User: The target is a DUF3387 domain-containing protein.

Target sequence: MARDIRESHRRGEEEGLSQEEIAFYDALAENESAVEIMRDESLRVIAHELLNSLKKNVTVDWSKRESARARMRVLVKKILRKYGYPPDMQDAAVQAVLRQAEELSAQWAS

Starting minibinder: SPSYSAAEKARFRRVGLDLLADAEEFLRFKEKRKGEESPEEDELDRRFVRMLRTDARALLEAAAASQ

Structure prediction before any mutation:
């Protein structure tokens, strides 16, 4: 089914996140304190931004190259800071996000 | 242009300054590894630093707007 003009069946998926965005959302939500502080909407925005930005910036084997991995780490930190993710939780979130990006990006590069 | 609260402006300034510091730290990381990367990777690294500095400038300008 490619398209349905009056399709509102997707409203039952109110989170509206793709499978890949959900992976990043889950990484952000691993820290229960962050979930208590952040609105669900804000976490969804961050997950969307992470997917889009990381997809545009990954290179082949980025996780095995020190310079490329360092670039991705800074990029993730930038996004978390820009959208107000709690500063004291950012290091753990960066690690979780990079782990997800490593798993997902095998699909992006191929 | 959007109107930002004082708290938001303070956050943008802090993030902008943090990005500049991140760019400097990344350059120190690159200097320690000088000669270990291909010319193509070195170019990606230079573009990345420029992006960080550009993003930092935009944030700092947003923090200064509506003085």
């Amino acid at each position: 089914m490619a398209r349905d003009i009056r399709e509102s069946h997707r409203r039952g998926e109110e989170e509206g996140l793709s499978q890949e965005e959900i992976a990043f959302y889950d990484a952000l939500a691993e820290n229960e304190s962050a979930v208590e502080i952040m609105r669900d909407e804000s976490l969804r925005v961050i997950a969307h931004e992470l997917l889009n930005s990381l997809k545009k910036n990954v290179t082949v084997d980025w996780s095995k190259r020190e310079s490329a991995r360092a670039r991705m780490r800074v990029l993730v930190k930038k996004i978390l800071r820009k959208y107000g993710y709690p500063p004291d939780m950012q290091d753990a979130a960066v690690q979780a996000v990079l782990r997800q990006a490593e798993e997902l990006s095998a699909q992006w590069a191929s | 242009s959007p109107s930002y609260s004082a708290a938001e402006k303070a956050r943008f300034r802090r993030v902008g300054l943090d990005l500049l510091a991140d760019a400097e730290e990344f350059l120190r990381f690159k200097e320690k590894r000088k000669g270990e990367e291909s010319p193509e990777e070195d170019e990606l690294d230079r573009r990345f630093v420029r992006m960080l500095r550009t993003d930092a400038r935009a944030l700092l300008e947003a923090a200064a707007a509506s003085q």

Expert: All structures and binding outcomes here are computed predictions, untested by experiment.

User: The first round is Asp55Pro, in the binder's second helix, where the aspartate forms a salt bridge with target Lys78. What is the net effect on binding?

Expert: A predicted net loss, so the starting design remains the incumbent. No reliable pose emerges. Proline removes the charge and probably disrupts the helix too.

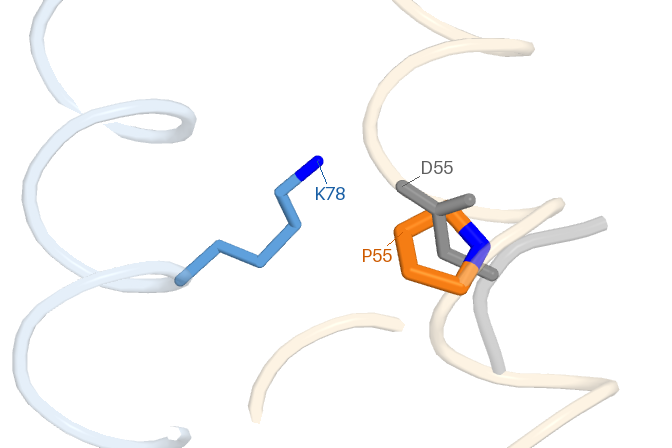
Asp55Pro overlaid on the earlier pose near target Lys78, with the old side chain gray, the new one orange and target residues blue. These views use one predicted model apiece and draw its polar contacts as dashes; the discussion ignores those that don't recur across predictions.

User: Binder Leu44 grazes target Thr59 and Arg71, while binder Met51 grazes target Leu75 and Lys78. Is Leu44Tyr + Met51Gln, both in the second helix, better, worse or equivalent?

Expert: Equivalent in the prediction, so the incumbent stays. The tyrosine rests against target Arg71, and the glutamine makes no lasting contact. Their effects could be small or could cancel.

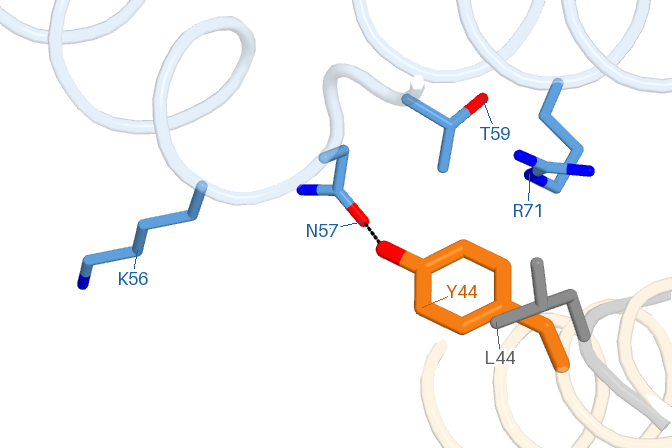
Leu44Tyr with target Lys56, Asn57, Thr59 and Arg71.

User: Glu41, in the binder's second helix, forms salt bridges with target Arg65 and Arg71. Is Glu41Arg harmful or helpful?

Expert: Harmful, as modelled. The new arginine lies against target Arg65, probably exchanging attraction for repulsion. Binder Glu37 gains a salt bridge to that same residue, apparently without making up the loss.

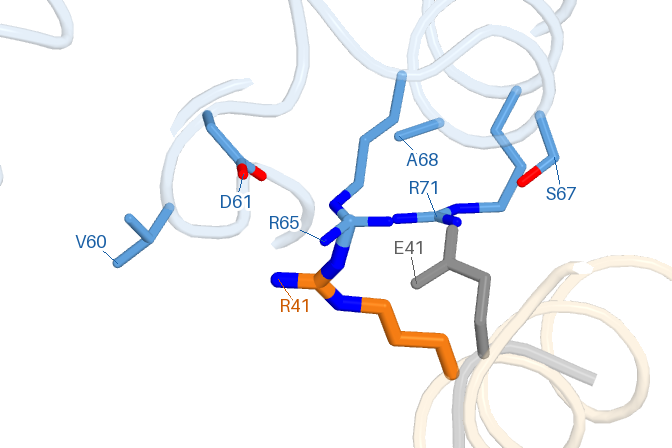
Glu41Arg among target Val60, Asp61, Arg65, Ser67, Ala68 and Arg71.

User: Leu52, in the binder's second helix, sits against target Val74. What happens to binding with Leu52Tyr?

Expert: Binding is predicted to deteriorate. The variant has no dependable pose, but tyrosine may be too bulky or polar for this hydrophobic spot.

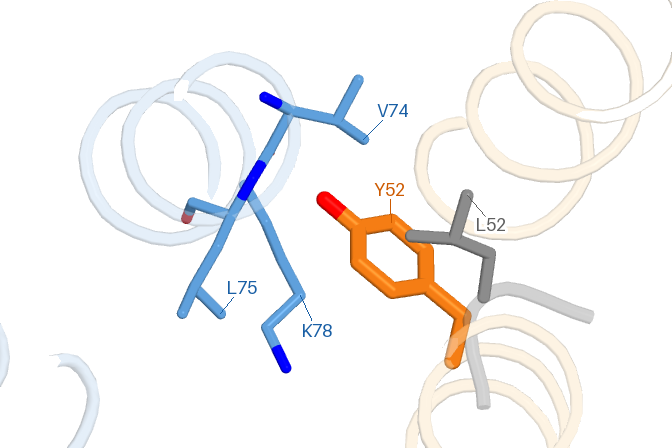
Leu52Tyr with target Val74, Leu75 and Lys78.

User: What is the net effect of Met51Ile alone, given the methionine's light contact with target Leu75 and Lys78?

Expert: A large predicted loss, with no convincing pose. Those light contacts do not explain it. Since glutamine is tolerated here alongside Leu44Tyr, the trouble may be isoleucine's branching next to the helix backbone.

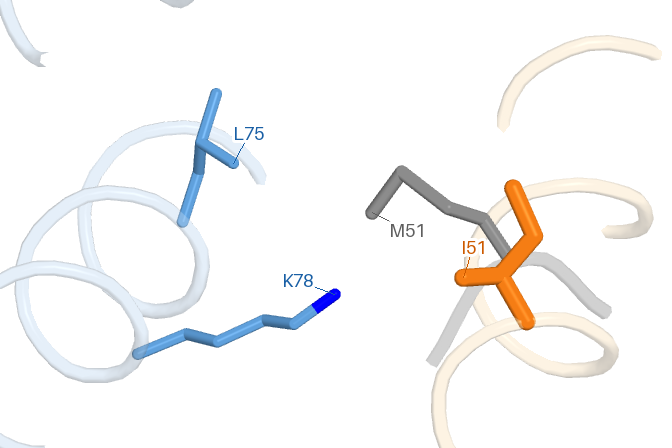
Met51Ile beside target Leu75 and Lys78.

User: Leu44Ile + Asp55Glu replaces the leucine that skims target Thr59 and Arg71 and the aspartate paired with target Lys78. Better binder, worse or equivalent?

Expert: A better binder by prediction, and the new incumbent. The isoleucine packs against target Arg71, while the glutamate keeps the salt bridge and also lies along target Lys78. Its extra reach may help, but neither replacement can be credited separately.

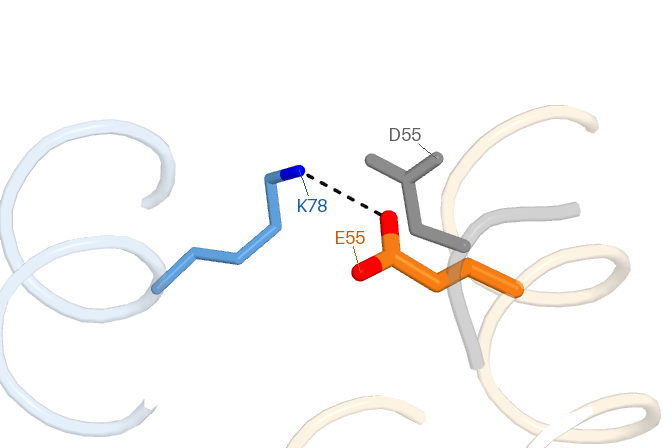
Asp55Glu beside target Lys78.

User: Phe29, in the binder's first helix, contacts target Glu66, Ser67 and Ala70. Asp45, in its second, hydrogen-bonds to target Ser67 and pairs with target Arg71. Does Phe29Leu + Asp45Thr harm or help?

Expert: Neither; it is predicted to be roughly neutral and is not kept. The leucine has no stable contact, and the threonine only brushes target Arg71. Binder Asp22 loses both salt bridges, and binder Arg33 leaves target Glu66. New contacts may compensate: binder Arg11, Phe26 and Glu41 reach target Gly84, Val74 and Ser67, respectively.

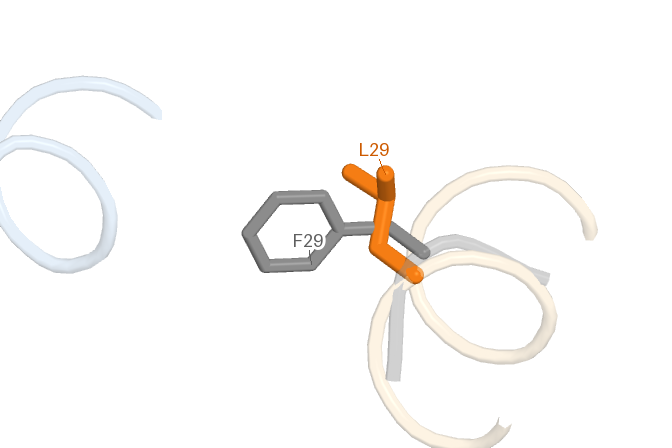
Phe29Leu, with the old binder overlaid on the new pose and no target residue close enough to draw.

User: Asp22, in the binder's first helix, touches target Val74 and forms salt bridges with target Lys77 and Arg81. What happens with Asp22Glu?

Expert: Predicted binding stays level, and the incumbent stands. Glutamate makes the same contacts, suggesting that either acid can reach this basic pair.

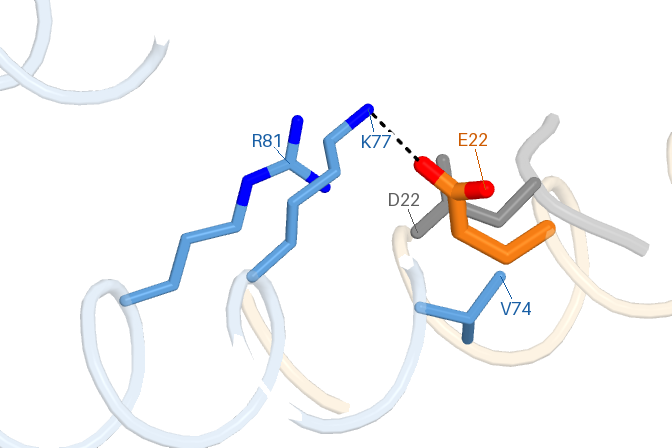
Asp22Glu with target Val74, Lys77 and Arg81.

User: Phe26, in the binder's first helix, lies against target Ala70 and Arg71. What is the net effect of Phe26Ser?

Expert: A net loss in computed binding. Serine makes no persistent contact, probably being too small to fill the ring's place. Binder Asp22 also loses its bridge to target Lys77, and binder Asp45 its hydrogen bond to target Ser67.

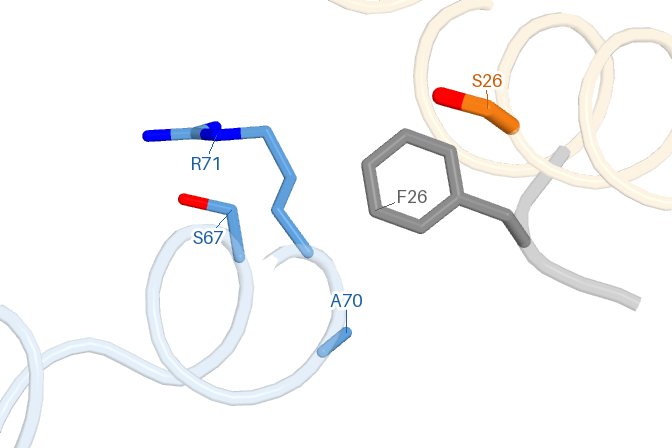
Phe26Ser near target Ser67, Ala70 and Arg71.

User: The incumbent's Ile44 leans on target Arg71. Is Ile44Asp better, worse or equivalent?

Expert: Worse, according to the prediction. Aspartate only grazes target Thr59 and Arg71 and forms no salt bridge. This position seems to suit packing against the arginine more than a short side chain of opposite charge.

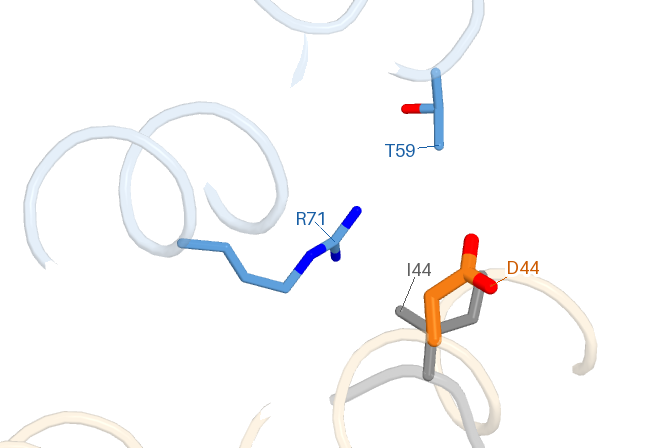
Ile44Asp beside target Thr59 and Arg71.

User: Is Glu41Ala, which replaces the acid bridging target Arg65 and Arg71, harmful or helpful?

Expert: Harmful to the modelled complex. Alanine scarcely reaches target Arg65 and both bridges vanish, although binder Phe26 gains contact with target Ser67. Together with Glu41Arg, this suggests that the negative charge itself matters.

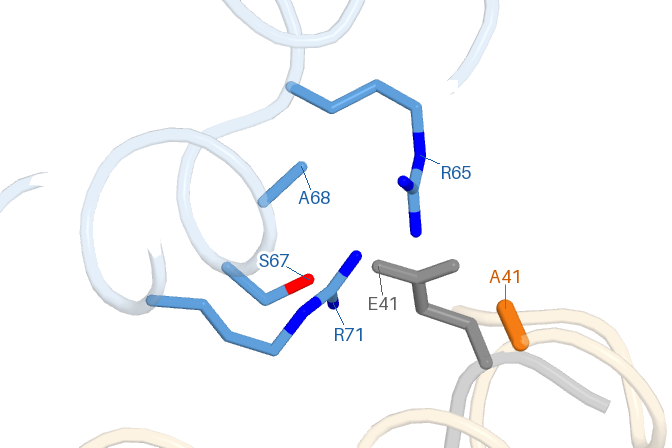
Glu41Ala with target Arg65, Ser67, Ala68 and Arg71.

User: Val15, in the incumbent's first helix, just brushes target Arg81. What happens to binding with Val15Arg?

Expert: Binding is expected to improve, and this becomes the incumbent. The arginine packs against target Lys82. Both are positive, so the benefit probably comes from the long side chain's reach rather than its charge.

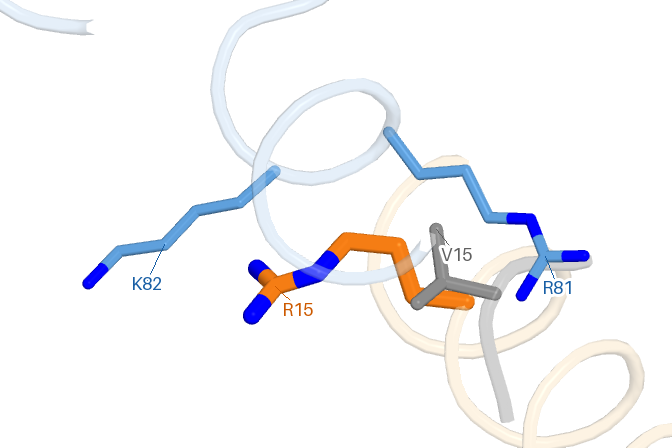
Val15Arg near target Arg81 and Lys82.

User: Binder Arg11, one helical turn earlier, has no consistent target contact in the incumbent. What is the net effect of Arg11Trp?

Expert: A predicted net loss. Tryptophan settles against target Lys82, and binder Glu25 gains a salt bridge with target Lys77, so the contacts leave the decline unexplained.

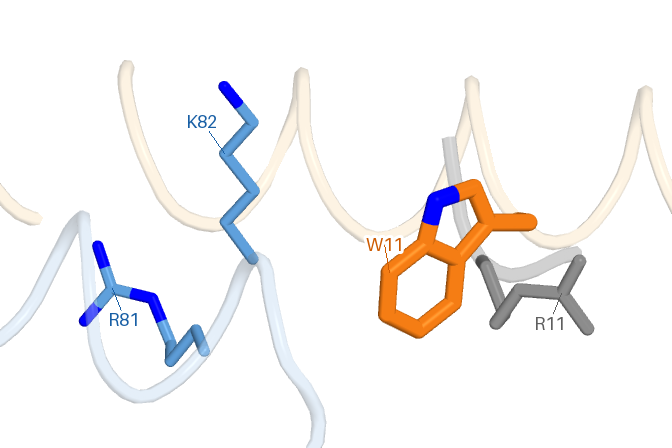
Arg11Trp near target Arg81 and Lys82.

User: Binder Phe29 now rests on target Glu66 and Ser67. Does Phe29Glu give a better, worse or equivalent binder?

Expert: A better one in the prediction, and it takes over as incumbent. The glutamate holds no regular target contact, while binder Glu41 gains packing against target Ser67. An extra acid may suit this generally basic surface, though the contacts offer no firm explanation.

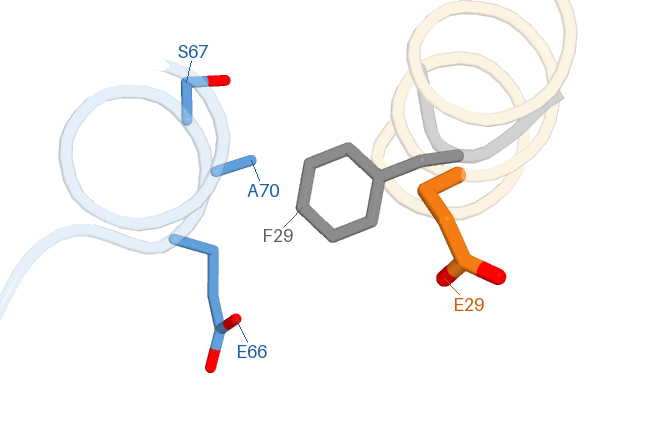
Phe29Glu with target Glu66, Ser67 and Ala70.

User: Glu37, in the loop between the binder's helices, hydrogen-bonds to target Ser67. Is Glu37Val harmful or helpful?

Expert: Very harmful, as predicted. Valine keeps no stable contact. Its side chain cannot hydrogen-bond, and its branched shape may also alter the loop.

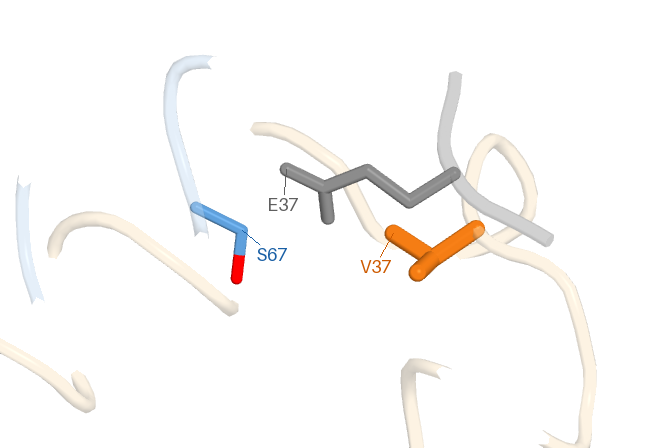
Glu37Val beside target Ser67.

User: Phe48, in the binder's second helix, covers target Arg71, Val74 and Leu75. What happens with Phe48Val?

Expert: Predicted binding deteriorates sharply, and the binder cannot be placed reliably. Valine is probably too short to span this largely hydrophobic patch.

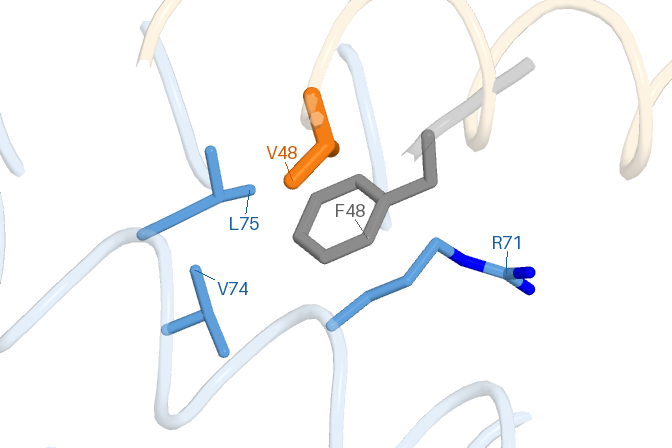
Phe48Val with target Arg71, Val74 and Leu75.

User: Binder Phe26 still sits on target Ala70 and Arg71. What is the net effect of Phe26Ser in the present incumbent?

Expert: A large predicted loss, this time without a trustworthy pose. The replacements adopted since the earlier attempt apparently do not make the ring dispensable.

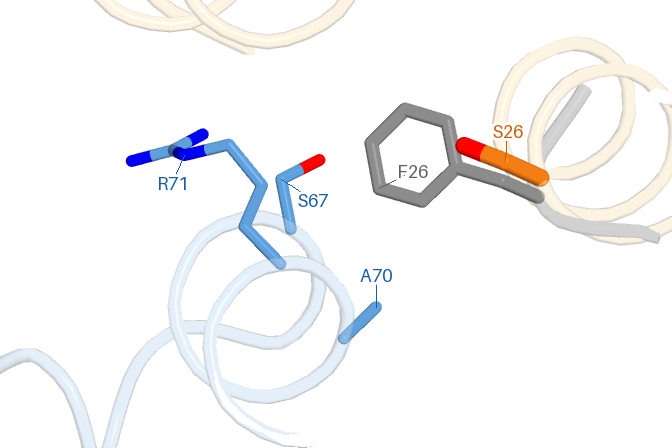
Phe26Ser overlaid on the earlier pose, with target Ser67, Ala70 and Arg71.

User: Phe26Ile puts an aliphatic side chain at that same contact with target Ala70 and Arg71. Better, worse or equivalent?

Expert: Far worse by prediction. Isoleucine touches both residues and target Val74. Binder Glu25 gains a salt bridge to target Arg73, and binder Glu29 meets target Glu66. However, binder Arg15, Arg33 and Glu41 lose their packing against target Lys82, Glu66 and Ser67, respectively. The flat ring may seat the binder in a way that hydrophobicity alone cannot.

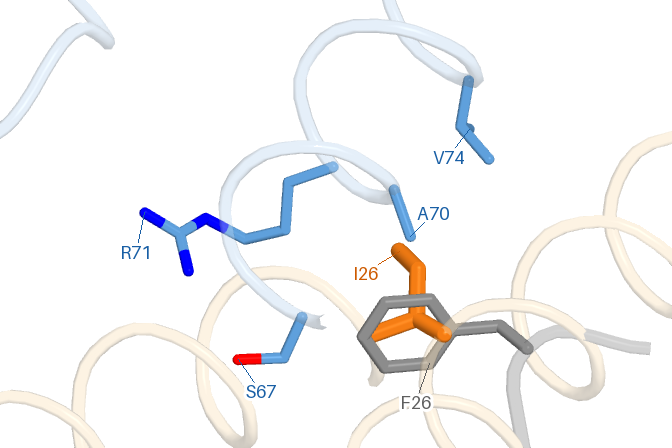
Phe26Ile with target Ser67, Ala70, Arg71 and Val74.

User: Which design is best overall?

Expert: The one carrying Val15Arg + Phe29Glu + Leu44Ile + Asp55Glu. Its predicted binding is far better than the starting design's, and its interface is modelled with confidence.

Final sequence: SPSYSAAEKARFRRRGLDLLADAEEFLREKEKRKGEESPEEDEIDRRFVRMLRTEARALLEAAAASQ

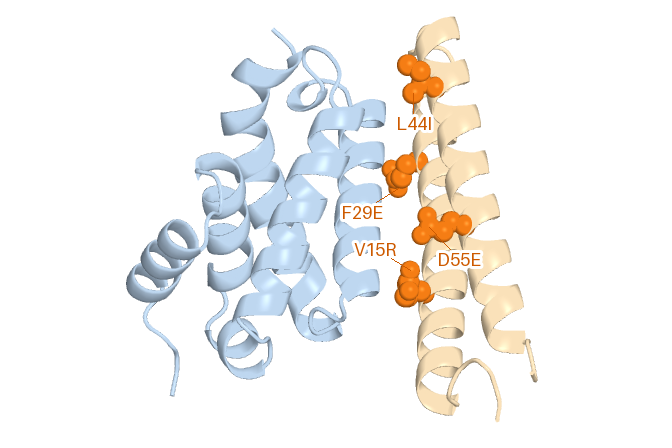
The whole final complex, with the target pale blue, the binder pale orange and side chains that differ from the start as orange spheres.

User: What does this target want from a binder?

Expert: The predictions favor a hydrophobic center surrounded by acids. In the center, binder Phe26, Phe48 and Leu52 cover target Ala70, Arg71, Val74 and Leu75, with aromatic rings preferred at the first two positions and leucine over tyrosine at the third.

Around them, binder Glu41 pairs with target Arg65 and Arg71, and binder Glu37 hydrogen-bonds to target Ser67. Either acid at binder position 22 serves target Lys77 and Arg81. Binder Asp18 and Asp45 add bridges to target Arg81 and Arg71, though the former is untested and the latter can be replaced alongside Phe29Leu. Binder Ile44 and Glu55 are favored as a pair, as are a long arginine at binder position 15, reaching target Lys82, and glutamate at binder position 29.

In the binder, the predictions argue against shrinking the central rings, removing the acids at 37 or 41, and introducing tryptophan at 11, aspartate at 44, isoleucine at 51 or proline at 55.